# Reshaping a minibinder for an actinomycete methyltransferase domain

The surface this binder covers is a patchwork of loops, helices and a strand, where exposed leucines and prolines lie beside polar and charged side chains. It belongs to a methyltransferase small domain-containing protein from Actinomycetes. All structures and outcomes here are a model's predictions, plausible but untested by experiment.

Target sequence: MPRHLQAQYGPVGVSYTEELDGGGNTFGRAYAPFVERHLGHVGSAFEWCAGPGFIGFSLLAAGLCTSLDLGDLNPASQAVVDRTVKANGLENQVRFHLSDSFAQVPADLRWDLIVGNPPHVNAAAPASEYQHSHSPLIWKDTDWSIHRDFYAAAPGFLNPGGSILIQENHRFSAPEDFMQMIEDAGLEVVGSFGCGPGFEDYYFLWSRLPEGAR

Starting binder: MDEKTIKEFLKTFDTSGVTEEEIDELAELLAKLASGEEPPEDADLEKIRKILKKIKQLVPITIEEFLEENS

Folding the sequences together gives this model.
Amino acid sequence: MPRHLQAQYGPVGVSYTEELDGGGNTFGRAYAPFVERHLGHVGSAFEWCAGPGFIGFSLLAAGLCTSLDLGDLNPASQAVVDRTVKANGLENQVRFHLSDSFAQVPADLRWDLIVGNPPHVNAAAPASEYQHSHSPLIWKDTDWSIHRDFYAAAPGFLNPGGSILIQENHRFSAPEDFMQMIEDAGLEVVGSFGCGPGFEDYYFLWSRLPEGAR
Amino acid sequence: MDEKTIKEFLKTFDTSGVTEEEIDELAELLAKLASGEEPPEDADLEKIRKILKKIKQLVPITIEEFLEENS
């Protein structure tokens, strides 16, 4: 049976299980300092591949967004998110979408910031002990198909001038792996940025929907 | 979350593009995924994604809102 755990983000205790944590409770903590420095407060945020919602809840807890939507394919994510929301009184600020990327998200929703810690490994089969022992949902994106579907859909869910900030891992990708799919979606690449001390293996890839796109 | 609850939630979407058999299979696979008892197989995940691509939003309701309205 999965063990229920809790991680503290300022005033917010985030419920999770180890099976749902793809790194959000560790290297995903780089998000809040980056967002504070480069974007400041955004009105609304969506976390793609949310799992327990570590990234999104960290932004909300730091006062960097007013509302938070979380999307995940796994119904177990919904269960731990509900526990977090109830325990912290966040029912009026947080929504969860049981969805494959945006496919089950209402088409009229728009956000100022989309974040995520997607599967980082473009491989057809596991090649490491970690990959053999963890759910493919955590690490696997063969041929970047999950990334491509995400970037193709995301512009329809951004307010004009809205940003996408995705965390990636230098061991498995470079910014150049994603440039064409981002540009094909009509998004502007702002740049790639290090995640800070202690997270040297990771980078943020920042793209933006131009103000005149809609 | 059990298979029956997942199936009822899925029917709040526009499911005109899928059969009842596909909805049953999707609910079964999502319940298996939610249990956390075993890592999902690639074939299961591929089927989940294939069926979900045919299901469109109809009512913008979260699963938590659905559970509260139907408790």

Each round mutates the template, meaning the best design so far. The binder has 71 residues, and every target residue mentioned has a higher number.

## Round 1: p.Arg49Met/p.Thr62Met

Binder Arg49, in helix 3, forms a salt bridge with target Asp100 and rests against Leu73 and Ile146. Loop residue Thr62 touches target Arg95. Do two methionines make this a better binder?

No, it is predicted to be far worse, and the model cannot place it reliably. Losing the charge that pairs with Asp100 is a plausible cause, though the two mutations cannot be separated.

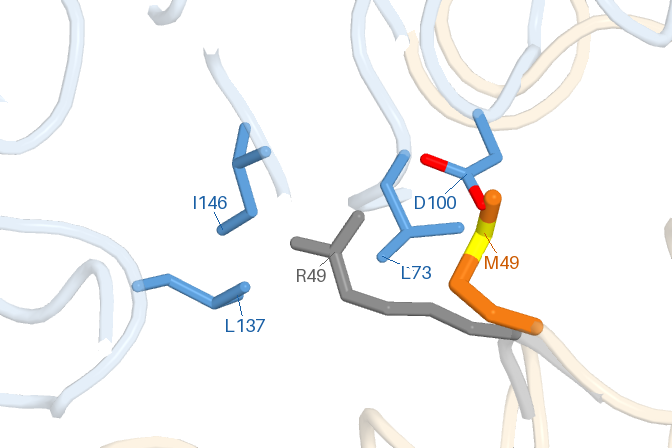
p.Arg49Met overlaid on the template's pose near target Leu73, Asp100, Leu137 and Ile146, with the old side chain gray, the new one orange and the target blue. Each close-up shows one of several predicted models, with close polar atoms joined by dashes; a bond that most other predictions lack is treated as absent in the text.

## Round 2: p.Lys53Arg

Binder Lys53, in helix 3, pairs with target Asp149. Does arginine here compromise recognition of the target?

Yes, predicted recognition suffers. Arg53 only grazes Gln104 and Asp149, and the salt bridge is gone. Keeping the charge apparently does not preserve the geometry in these surroundings.

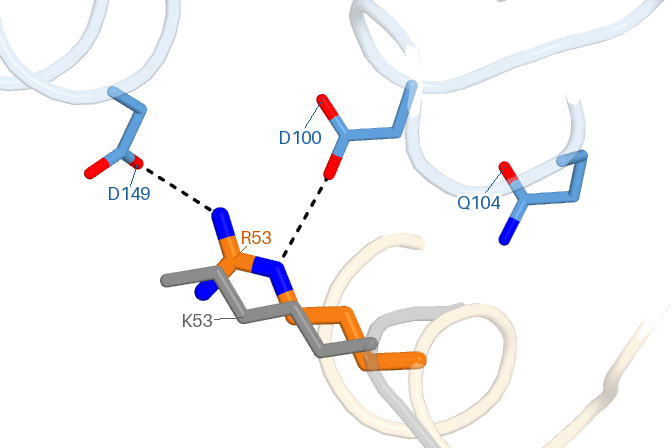
p.Lys53Arg beside target Asp100, Gln104 and Asp149.

## Round 3: p.Leu45Pro

Binder Leu45, in helix 3, nestles against target Pro136 and Leu137. What is the verdict on proline?

Highly detrimental, the model says, and no dependable pose emerges. Proline lacks the backbone hydrogen that a helix uses, so it probably distorts helix 3 while covering less of this hydrophobic patch.

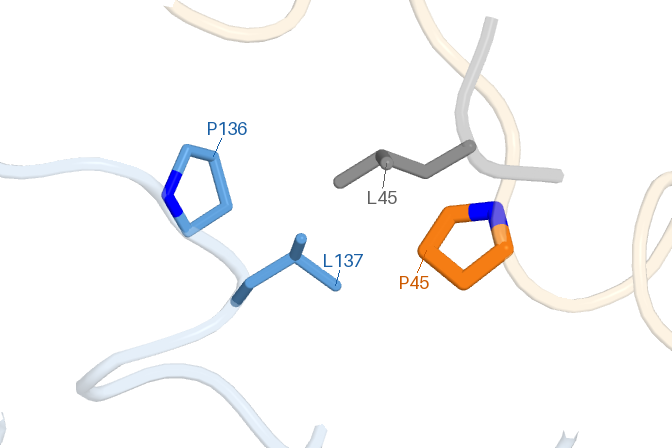
p.Leu45Pro overlaid on the template's pose, with target Pro136 and Leu137.

## Round 4: p.Ala34Gln

Binder Ala34, in helix 2, sits against target Pro75. Is binding lower or higher with glutamine?

Much lower in the prediction, with the binder's placement uncertain. A snug spot that suits a methyl group may have no room for a long polar side chain.

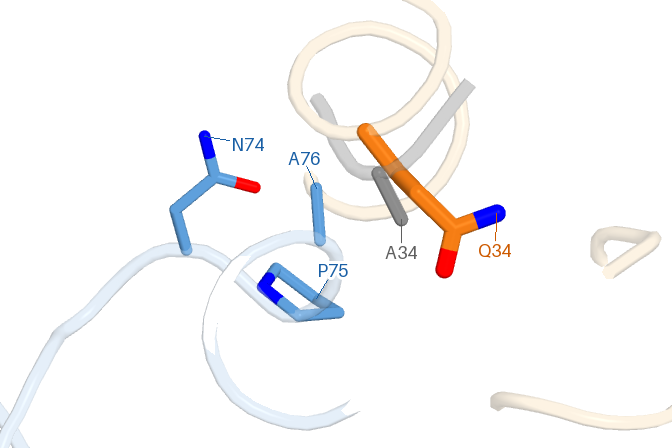
p.Ala34Gln with target Asn74, Pro75 and Ala76.

## Round 5: p.Leu33Asn/p.Pro40Leu/p.Ile63Asn

Binder Leu33 in helix 2 touches target Asn74 and Leu137, loop residue Pro40 meets Ser135 and Pro136, and Ile63 in helix 4 meets Gln78. Do these mutations make a better binder?

No, the model predicts a much worse one and finds no convincing complex. Two hydrophobic contacts turn polar and a loop loses rigidity, and any of these could be responsible.

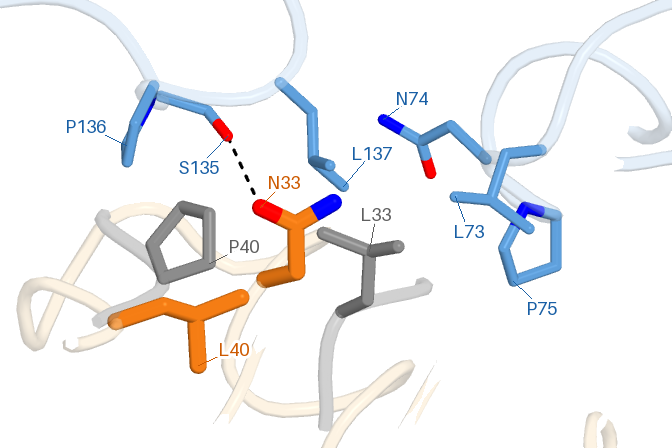
p.Leu33Asn/p.Pro40Leu near target Asn74, Ser135, Pro136 and Leu137.

## Round 6: p.Ile6Val

Binder Ile6, in helix 1, just brushes target Pro75. Does shortening it to valine compromise recognition?

Yes, recognition is predicted to weaken, and the pose becomes uncertain. So faint a contact hardly explains this, although Ile6 may also support the binder's own fold.

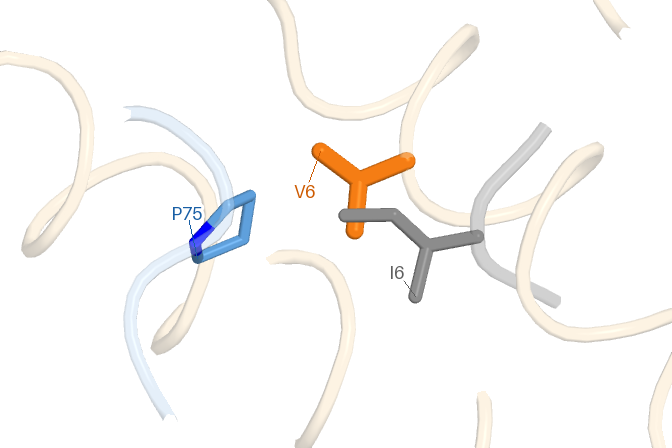
p.Ile6Val next to target Pro75.

## Round 7: p.Ile55Leu/p.Glu64His

Binder loop residue Ile55 makes a backbone hydrogen bond to target Gln104, while Glu64 in helix 4 lies against the similarly charged Asp82. What is the verdict on this pair?

Detrimental, by prediction. Leu55 loses the hydrogen bond and skims Ala103 and Gln104, His64 scarcely reaches Asp82 and Phe96, and binder Thr62 and Ile63 lose their contacts. These losses seem to outweigh any relief from charge repulsion.

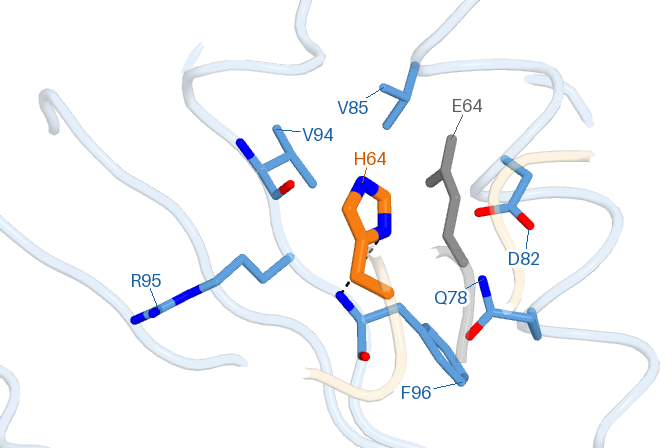
p.Glu64His near target Gln78, Asp82, Arg95 and Phe96.

## Round 8: p.Leu52Met/p.Lys53Arg/p.Ile63Arg

Binder Leu52, in helix 3, touches target Asp100 and Gln104, with a backbone hydrogen bond to the latter. Lys53 pairs with Asp149, and Ile63 leans on Gln78. Is binding lower or higher after these mutations?

Higher, the model predicts, and this design becomes the template. Met52 keeps the hydrogen bond and lies across Leu73, Ser99 and Gln104, while Arg53 bridges both Asp100 and Asp149. Arg63 has no lasting contact, Thr62 leaves Arg95, and the repulsion between Glu64 and Asp82 disappears.

The same arginine at 53 fares poorly alone in round 2, so its value seems to depend on context. Flexible Met52 may open its way to Asp100, but no single mutation can take the credit.

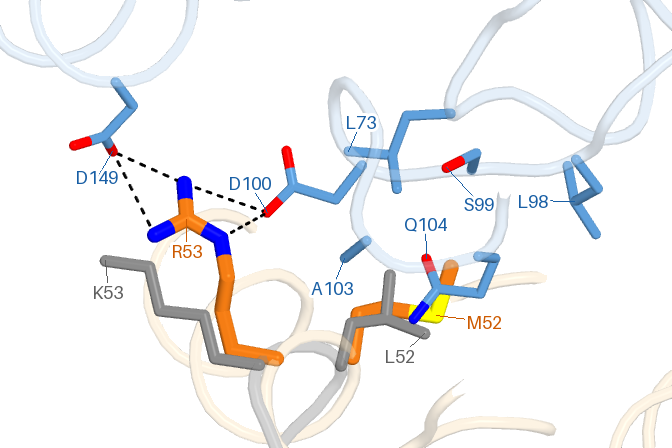
p.Leu52Met/p.Lys53Arg among target Leu73, Ser99, Asp100, Gln104 and Asp149.

## Round 9: p.Gln57Pro

Binder Gln57, in the loop after helix 3, lies along target Val105 and Pro106. Does proline make a better binder?

Yes, it is predicted to, and it joins the template. Pro57 keeps both contacts and adds Gln104. Its ring probably holds the loop in a shape that fits this stretch of the target.

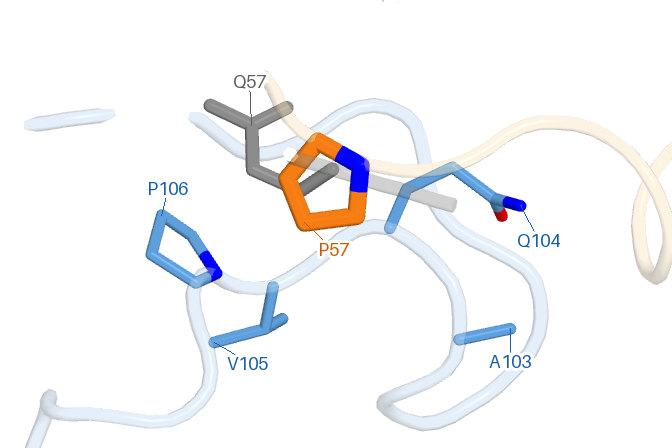
p.Gln57Pro against target Gln104, Val105 and Pro106.

## Round 10: p.Leu33Tyr/p.Ile48Thr

Binder Leu33 touches target Asn74 and Leu137, and Ile48 in helix 3 touches Leu73. Do these mutations compromise recognition?

Yes, modelled recognition declines. Tyr33 loses Leu137 and hardly meets Asn74, although Thr48 still reaches Leu73 and binder Phe66 picks up target Arg95. Tyrosine may be too bulky, or threonine too polar beside a leucine.

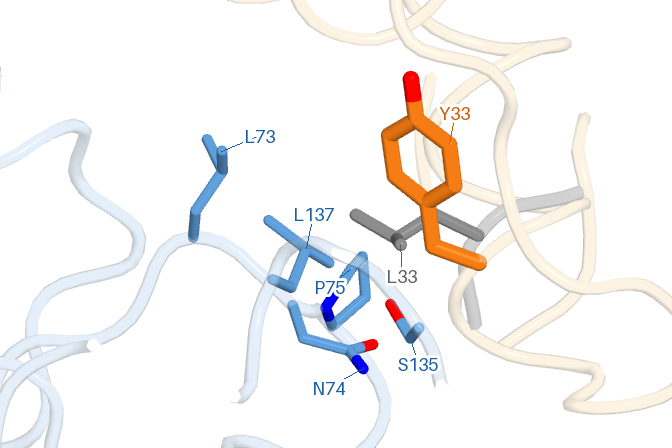
p.Leu33Tyr with target Leu73, Asn74, Pro75 and Leu137.

## Round 11: p.Ile6Tyr/p.Pro60His

In this template, binder Ile6 rests on target Pro75, and loop residue Pro60 has no stable partner. What is the verdict on two aromatic replacements?

Detrimental, as computed. Tyr6 still meets Pro75, and His60 grazes Ala107 and Asp108. Elsewhere, binder Leu33 trades Leu137 for Pro75, Met1 leaves Pro75, Ala34 leaves Ala76, and Arg49 gains Leu73. The added bulk may unsettle the packing around Pro75.

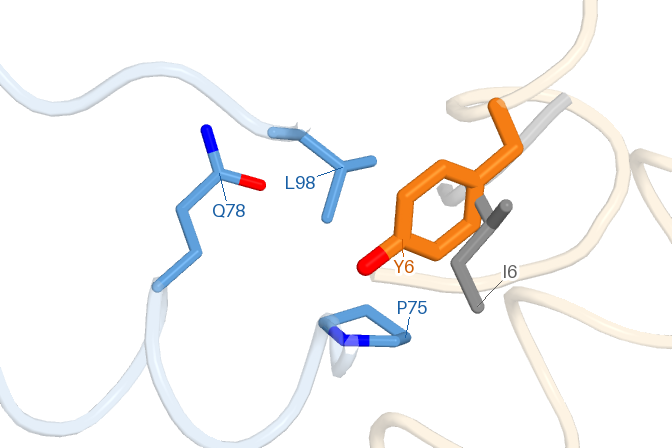
p.Ile6Tyr near target Pro75, Gln78 and Leu98.

## Round 12: p.Pro57Lys

Binder Pro57 covers target Gln104, Val105 and Pro106. Is binding lower or higher with lysine?

Far lower, by prediction. Yet Lys57 keeps those contacts, adds Ala103 and hydrogen-bonds to the Val105 backbone. The contacts do not explain the drop, which may reflect the loss of proline's rigidity.

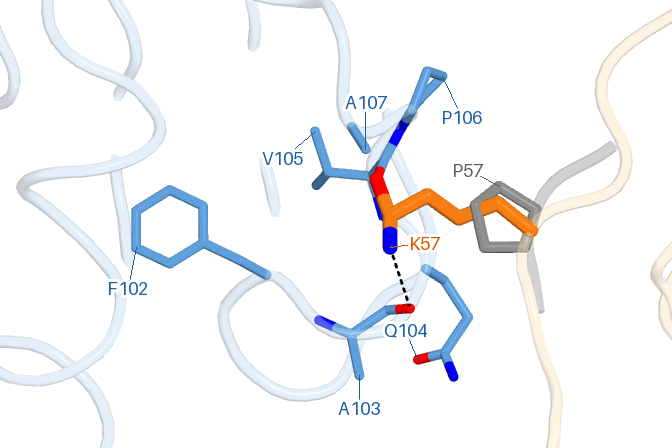
p.Pro57Lys along target Ala103, Gln104, Val105 and Pro106.

## Round 13: p.Leu30Trp/p.Pro40Leu/p.Pro57Met

Binder Leu30, in helix 2, touches target Pro75. Pro40 meets Ser135 and Pro136, and Pro57 spans Gln104 to Pro106. Do three larger side chains make a better binder?

No, the prediction is a worse one. Trp30 contacts Leu73, Pro75 and Leu98 and hydrogen-bonds to the Leu73 backbone, Met57 keeps proline's partners, and Arg49 gains a salt bridge to Asp149. However, Leu40 only skims Pro136, Ile6 leaves Pro75, and Ala34 leaves Ala76. Looser loops or crowding by tryptophan could outweigh the gains.

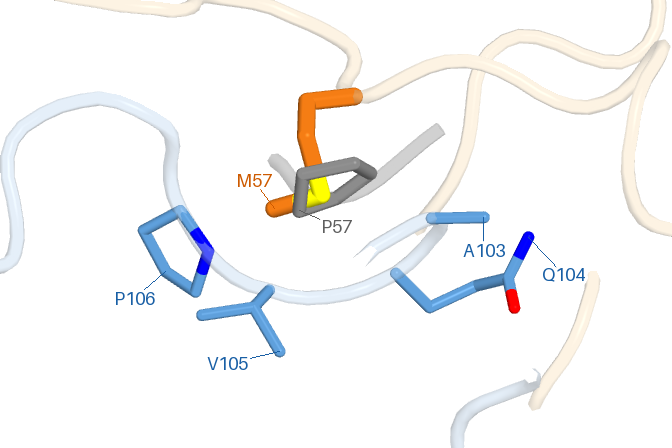
p.Pro57Met beside target Gln104, Val105 and Pro106.

## Round 14: p.Pro40Leu/p.Met52Lys/p.Pro57Leu

Binder Pro40 and Pro57 sit by target Pro136 and Pro106 respectively, while Met52 covers Leu73, Ser99 and Gln104. Does replacing all three compromise recognition?

Yes, severely in the model, which yields no trustworthy pose. Placing a charge against Leu73 while freeing two loops is probably costly, though each mutation's share is unknown.

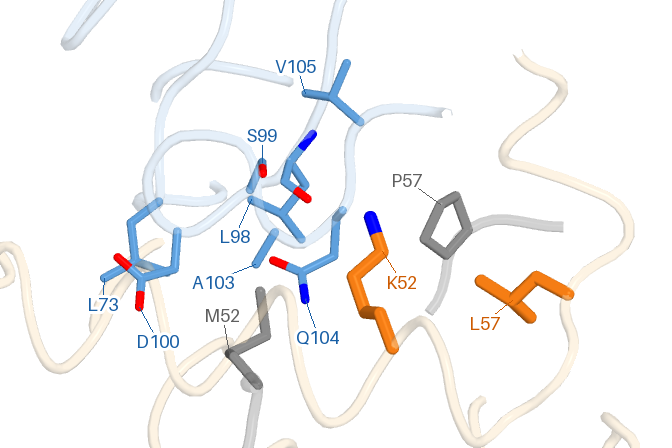
p.Met52Lys/p.Pro57Leu overlaid on the template's pose near target Leu73, Ser99, Gln104 and Val105.

## Round 15: p.Leu45Ile/p.Glu64Ser

Binder Leu45 lies against target Pro136 and Leu137, and Glu64 now has no steady partner. What is the verdict on this pair?

Beneficial, the model predicts, and both are kept. Ile45 holds the same contacts, Ser64 stays free, and binder Arg49 gains a salt bridge to Asp149. Subtly different packing or reduced negative charge might help, but neither is tested alone.

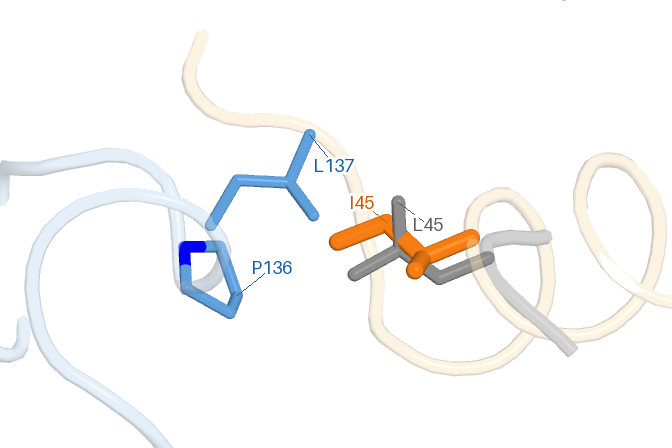
p.Leu45Ile against target Pro136 and Leu137.

## What this target wants

The best design carries p.Leu45Ile/p.Leu52Met/p.Lys53Arg/p.Gln57Pro/p.Ile63Arg/p.Glu64Ser. It is predicted to be far better than the start, with a confidently modelled interface.

Final binder: MDEKTIKEFLKTFDTSGVTEEEIDELAELLAKLASGEEPPEDADIEKIRKIMRKIKPLVPITRSEFLEENS

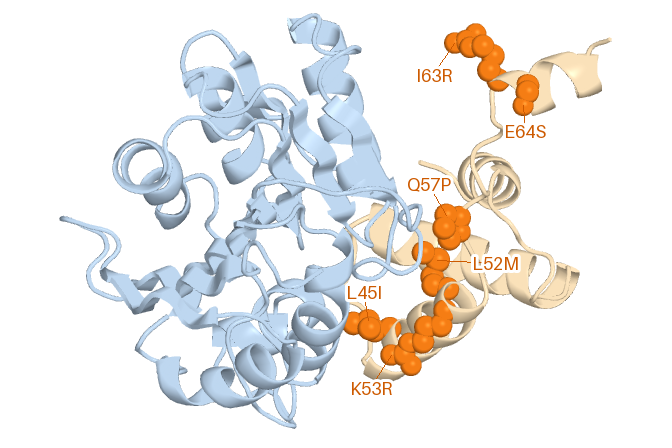
The whole final complex, with the target pale blue, the binder pale orange and the mutated side chains as orange spheres.

The predictions favor closely fitted nonpolar side chains: binder Ile6, Leu30 and a small Ala34 around target Pro75, Ile48 and Met52 on Leu73, and Leu33, Pro40 and Ile45 along Ser135 to Leu137. Binder Phe9 and Phe13, never varied, cover Leu98 and Gln104.

They also favor positive charge facing target Asp100 and Asp149, which Arg49 bridges in the final model, while binder Asp42 pairs with Lys140. Backbone hydrogen bonds from positions 52 and 55 hold Gln104, with a rigid proline at 57 alongside.

The predictions discourage proline at helical position 45, glutamine at 34, valine at 6 and lysine at 57. Combined mutations also suggest avoiding large aromatics at 6, 30 and 33, polar residues at the hydrophobic contacts, and the loss of Pro40 or Arg49. Extra contacts alone do not ensure better predicted binding.